The target is an acyl carrier protein from Streptomycetaceae, with this sequence: MTRFDETISMVADAFAETLGTTDIDSETGFFDLGADSTTIVRFAFRLRKHWPDLRTVDVFSHPTVAELSAYLTMASPESPGKPLIRSSPADSRADLRADER

We start from this 68-residue minibinder: PSPDEIIDILLKEFEKLLKRVKDEKARKVYEALKEFREKAKSEEEKKEVIEMLYDEILDFMEEHGIPQ

Modelled complex:
């Protein structure tokens, strides 16, 4: 089983659970499957448990299980993408604050 | 503060950010969260709205280089 096949299964399961259904066609648009915008944001939030770097806007840009799964597979093809860190060591010399580095 | 008060604060903060920086996709996320907020009845659903709003605001600020 390929990484893409595993990703499709995980994404489809998350979407099915969010929508409350059991059969997800991977080529049908999320909105054509019955999702509304609130479904999409909840679905994205659920997916971030597995892909912490996923942004909700990326789900809107890839609006089928197949397309989103391809995006997620490409985003971590050889090694998991690191979370976008703030910047180079130069930023680490900034003043320390509760919500800044 | 109550969960509803926290949600109000976070929605206002996100709206301020969206007025400063045009981002159509982030606008769609904001509108979806406002809609979900109106459907959120249980304390658990309201907690989800709070967590999602907080994450979306941080993601927006990071993407556009806005200090936290």

Every structure and every effect you will hear about comes from comparing computer predictions, and none has been measured.

Our first variant is V29A, in the binder's second helix, and it is predicted to be very harmful. In the starting design, our baseline, this valine rests against the target's T56 and F60. With alanine, the binder can no longer be placed reliably on the target, perhaps because this arrangement needs the valine's nonpolar bulk. We keep the valine.

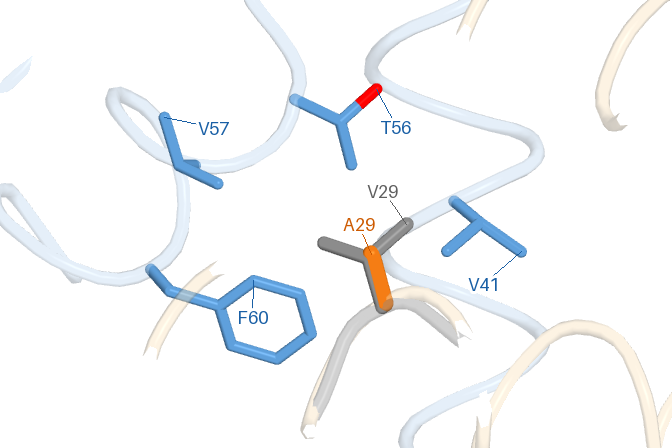
V29A, laid onto the baseline's pose, with the old side chain in gray, the new one in orange and target residues V41, T56, V57 and F60 in blue. Dashes in these pictures mark polar contacts in a single prediction; the discussion ignores those that don't recur across predictions.

Next comes K16R, in the first helix, which leaves predicted binding essentially unchanged. Neither lysine nor arginine makes lasting contact with the target, and the positive charge is preserved. Elsewhere, the binder's E62 loses its salt bridge to the target's R55 at no evident cost. The baseline stays.

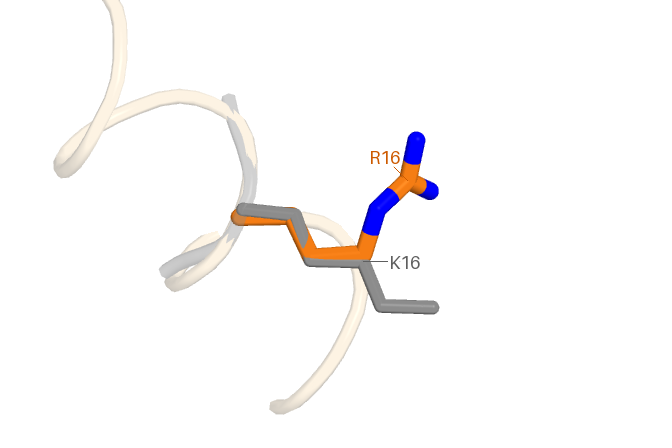
K16R, with no target residue near enough to be drawn.

With A32M, in the second helix, the predicted effect is negative. The alanine fits against the target's S37 and V41, whereas the methionine variant has no dependable bound position. A likely reading is that the helix passes too close to the target here to admit a long side chain.

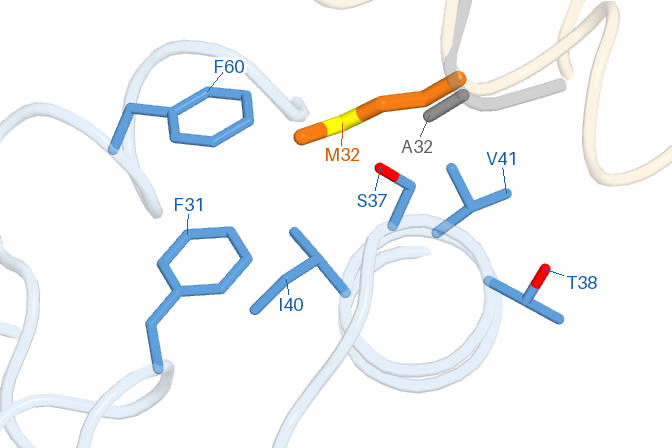
A32M among target residues including S37, T38, V41 and F60.

One turn along, F36H is predicted to be harmless. Phenylalanine lies against the target's T38 and R42, and the smaller, more polar histidine keeps only R42. The binder shifts, so that its A32 picks up the target's T38 while its K25 leaves the target's V57. These changes may roughly cancel, and we stay with phenylalanine.

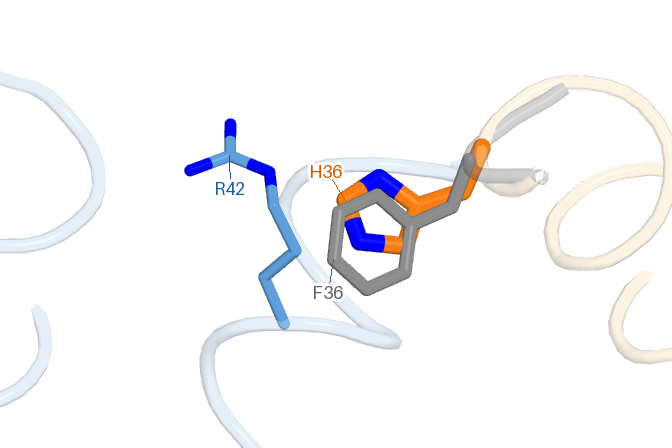
F36H beside target R42, with the old binder laid onto the new pose.

Now take M52W, in the third helix: predicted binding is sharply reduced. The flexible methionine nestles against the target's V41 and F45, but with tryptophan no convincing complex emerges. This patch is hydrophobic, yet it probably lacks room for a broad, rigid ring system.

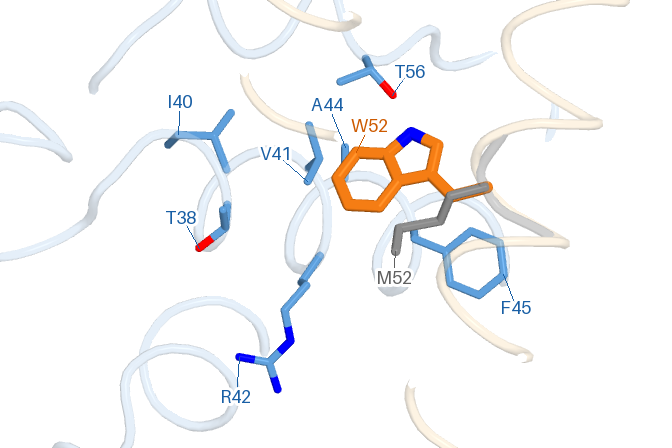
M52W, laid onto the baseline's pose, among target residues including V41, A44 and F45.

In the same helix, D55L has a neutral predicted effect. The aspartate only grazes the target's R48, while leucine reaches the target's F45, a natural nonpolar partner. Meanwhile the binder's V29 loses touch with the target's F60, which may offset the gain. The starting design is still our baseline.

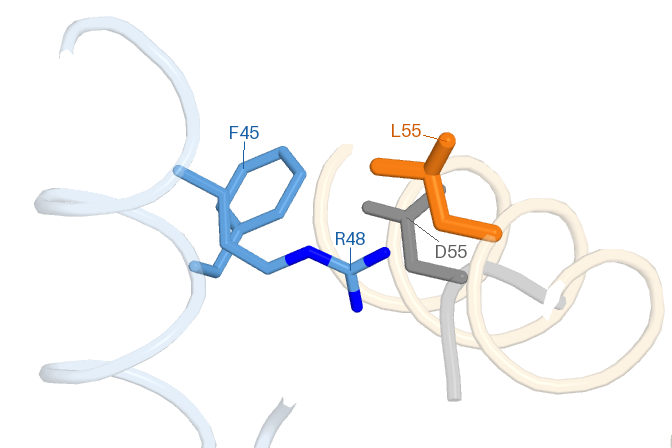
D55L with target residues F45 and R48.

Back in the second helix, A26E is predicted to improve binding. Both alanine and glutamate merely brush the target's V57, so the local contacts don't explain it. Farther off, the binder's E35 and D55 settle against the target's T38 and F45, respectively. The binder also gives up the hydrogen bond from its K25 to target S61 and the salt bridge from its E62 to target R55. This variant becomes the baseline.

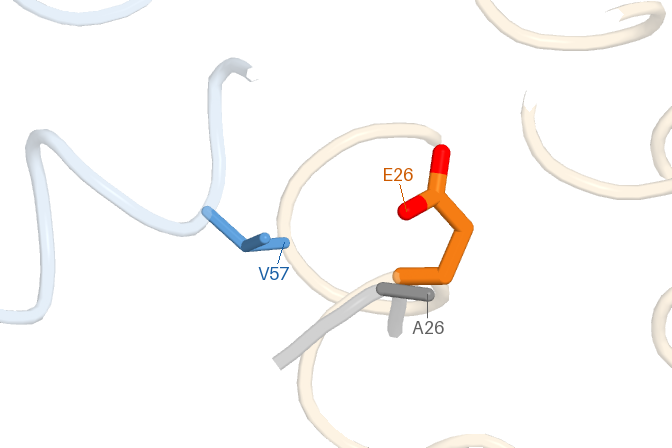
A26E next to target V57.

Then we have E35D, also in the second helix, and the predicted effect is positive. The glutamate leans on the target's T38 but holds its negative charge near the target's D36. Aspartate is one carbon shorter and hardly reaches T38, and it plausibly eases that repulsion. The binder's K25 regains its hydrogen bond to target S61, while its D55 slips off target F45. We carry E35D forward.

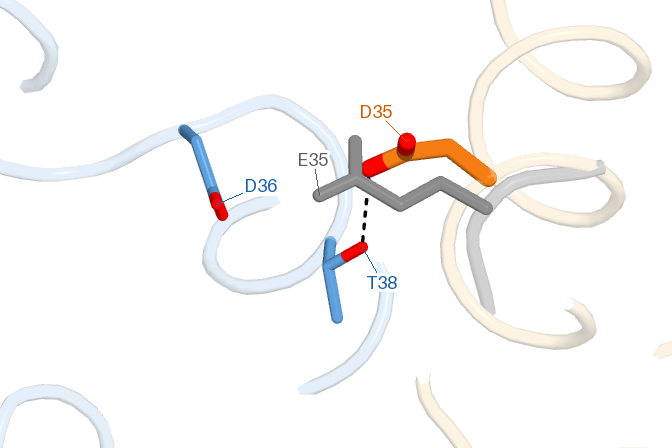
E35D with target residues D36 and T38.

D55R reverses a charge in the third helix, and predicted binding is about the same. Where aspartate only skims the target's F45, arginine lies against it, but also brings a positive charge close to the target's R48. The binder's E56 gains a salt bridge to that R48, and its A32 loses the target's V41. It looks like an even trade, so aspartate stays.

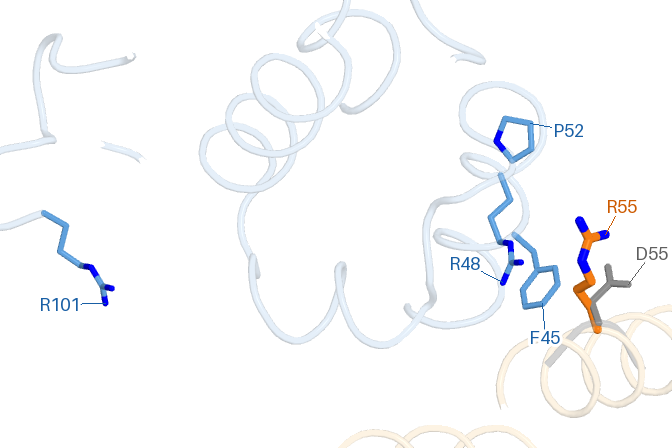
D55R with target residues F45, R48, P52 and R101.

Earlier in that helix, E45D is predicted to impair binding. Neither side chain holds a steady contact with the target, so the contacts leave this result unexplained. We keep the glutamate.

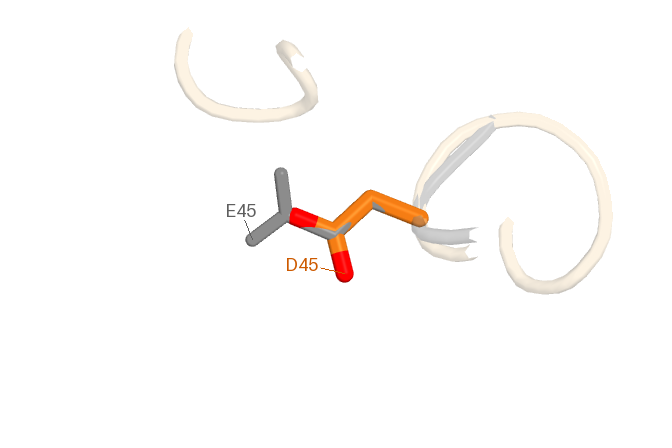
E45D, with the old binder laid onto the new pose and no target residue close enough to be drawn.

The next variant combines V29A in the second helix with E48I in the third, and together they are predicted to be helpful. Binder position 48 exchanges a salt bridge with the target's R42 for nonpolar contact with the target's F45. The binder shifts, and alanine at its position 29 touches the same target residues that valine did: T56, V57 and F60. The binder's K28 and A32 now meet target F60, and its D35 meets target S37. In exchange, its K25 loses target V57 and the hydrogen bond to target S61, and its A32 leaves target V41.

Remember that V29A alone is predicted to be very harmful in the starting design. The shifted helix may suit a smaller residue, but we cannot assign the gain to either edit by itself. Both enter the baseline.

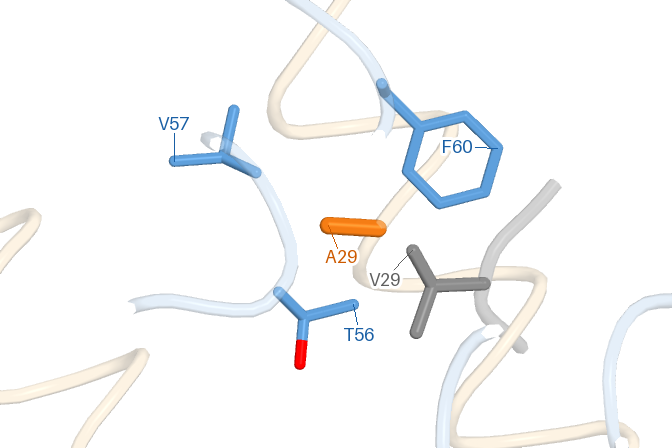
V29A in the paired variant, with target residues T56, V57 and F60.

For E45Y, in the third helix, the predicted effect is strongly negative. In our new baseline, the binder's E45 lies along the target's R42 and forms a salt bridge with it. Tyrosine removes the charge and adds a bulky ring, and either could be why this variant finds no reliable placement. Glutamate stays.

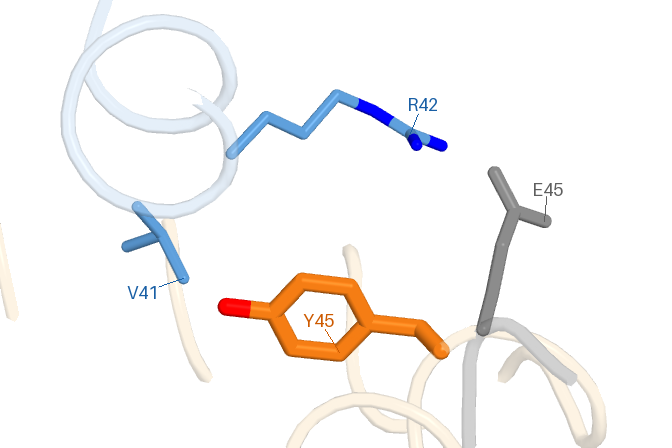
E45Y, laid onto the baseline's pose, with target residues V41 and R42.

K25N, in the second helix, is predicted to be harmless. Lysine rests on the target's S61, and asparagine makes a hydrogen bond to that same serine. The site seems to need neither the length nor the charge of lysine, but with nothing gained, the baseline stands.

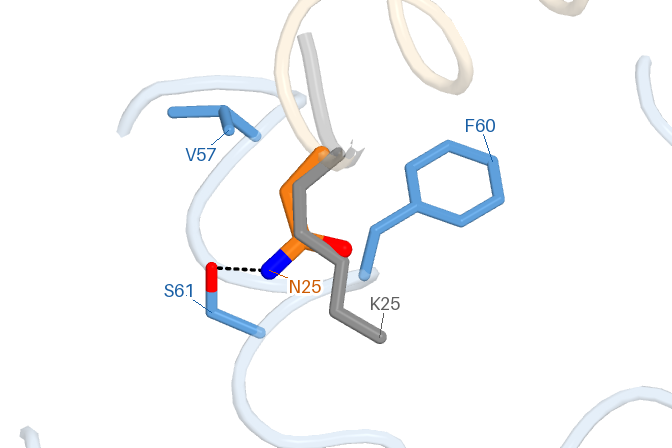
K25N with target residues V57, F60 and S61.

Next door, E26D greatly reduces predicted binding. In the current arrangement, the binder's E26 forms a salt bridge with the target's R55 and presses against the target's V57. Aspartate loses the bridge and scarcely reaches the valine. Since the charge is the same, reach is probably what matters, and we retain the longer acid.

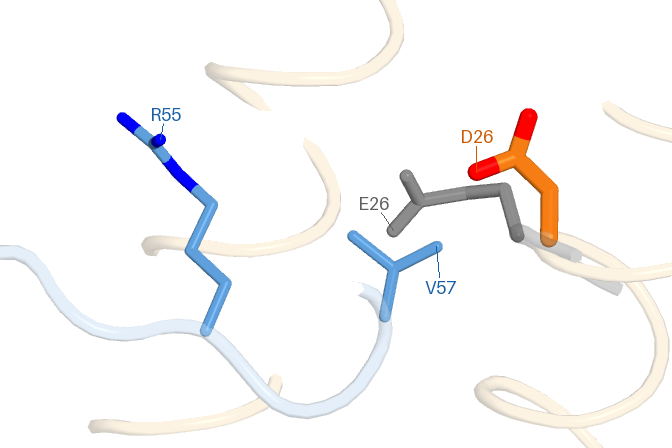
E26D with target residues R55 and V57.

Turning to the third helix, I48A is predicted to impair binding severely. Alanine still touches the target's F45, though it offers much less nonpolar surface than isoleucine. Other contacts fall away too: the binder's E26 loses its salt bridge to target R55, and its D35 and E45 no longer lie against target S37 and R42, respectively. Isoleucine may therefore help seat the whole binder, and it stays.

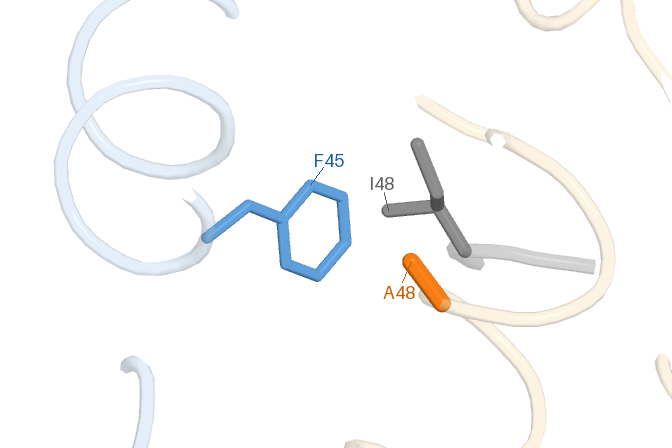
I48A beside target F45.

Farther along, E56R is predicted to be very harmful. This glutamate fits against the target's R55, T56 and V57, pairing with the arginine's charge and accepting hydrogen bonds from the backbone of T56 and V57. The arginine variant has no trustworthy bound arrangement, presumably because it cannot accept those bonds and would repel R55. We set it aside.

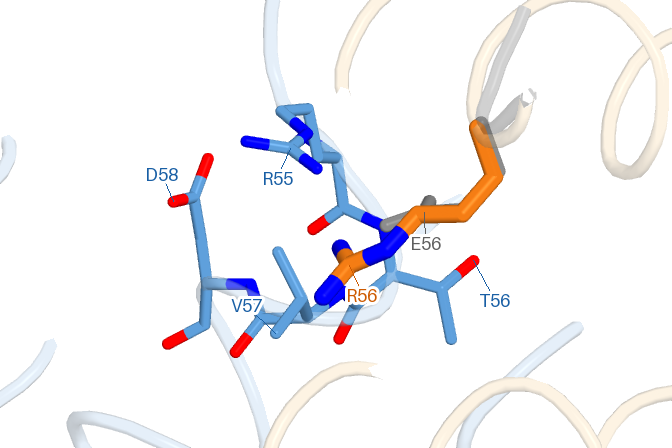
E56R, laid onto the baseline's pose, with target residues R55, T56, V57 and D58.

With E63D, near the end of the third helix, predicted binding is effectively unchanged. Both acids form a salt bridge with the target's R55, so length seems less important here than at binder position 26. The baseline keeps glutamate.

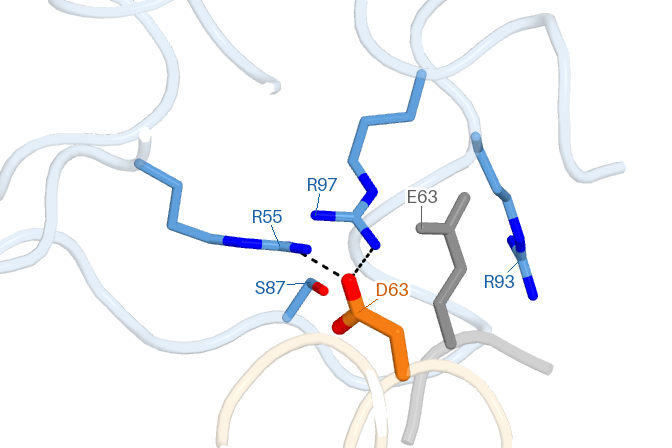
E63D with target residues R55, S87, R93 and R97.

One turn back, D59G is predicted to be helpful. Aspartate lies against the target's R55 and forms a salt bridge with it, while glycine makes only glancing contact. Losing those interactions doesn't explain a gain. The binder's E26, E56 and E63 already pair with that arginine, so removing an acid might relieve crowding of negative charge, but that is conjecture. The edit is kept.

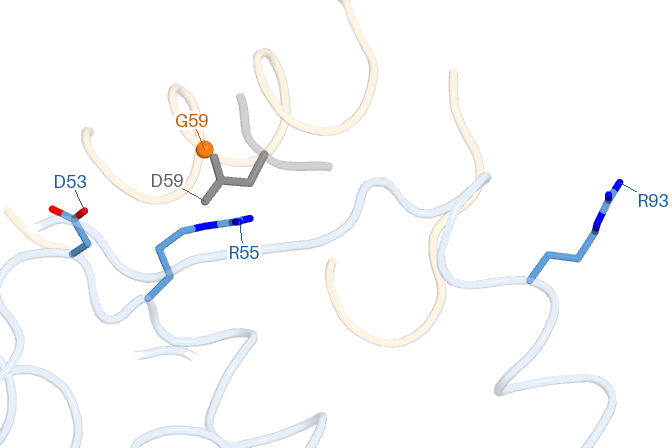
D59G with target residues D53, R55 and R93.

That gives us the best design overall, carrying A26E, V29A, E35D, E48I and D59G. Its predicted binding is greatly improved over the start, and its interface is modelled with confidence.

Here is its sequence: PSPDEIIDILLKEFEKLLKRVKDEKERKAYEALKDFREKAKSEEEKKIVIEMLYDEILGFMEEHGIPQ

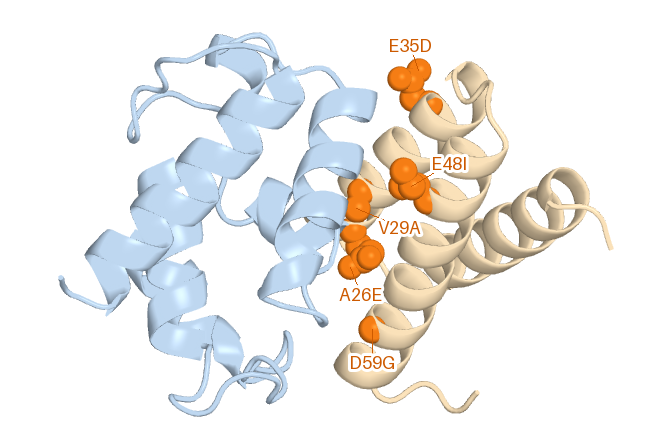
The final complex, with the target in pale blue, the binder in pale orange and the side chains that differ from the start as orange spheres.

So what does this target want from a binder? The predictions favor a nonpolar center, with the binder's L33, F36, I48 and M52 covering the target's V41 and F45 between them. Position 48 does much better with isoleucine than alanine, position 52 with methionine than tryptophan, and position 36 tolerates histidine. Beside the target's F60, the best design has alanines at binder positions 29 and 32, although alanine at 29 is favored only in the later background, together with I48.

Around that center, the predictions favor acids facing the target's arginines: binder E45 for target R42, binder E51 and D55 for target R48, and binder E26, E56 and E63 for target R55. On the binder, position 26 appears to need glutamate's reach, and position 56 an acid that can also bond to the target's backbone. Positions 25, 55 and 63 are more forgiving where tested. More acid is not always preferred, since glycine is favored over aspartate at 59.

Finally, the predictions argue against added bulk at binder positions 32 and 52, against giving up the glutamates at 26, 45 and 56, and against a long acid at 35 close to the target's D36, which pairs instead with the binder's K39.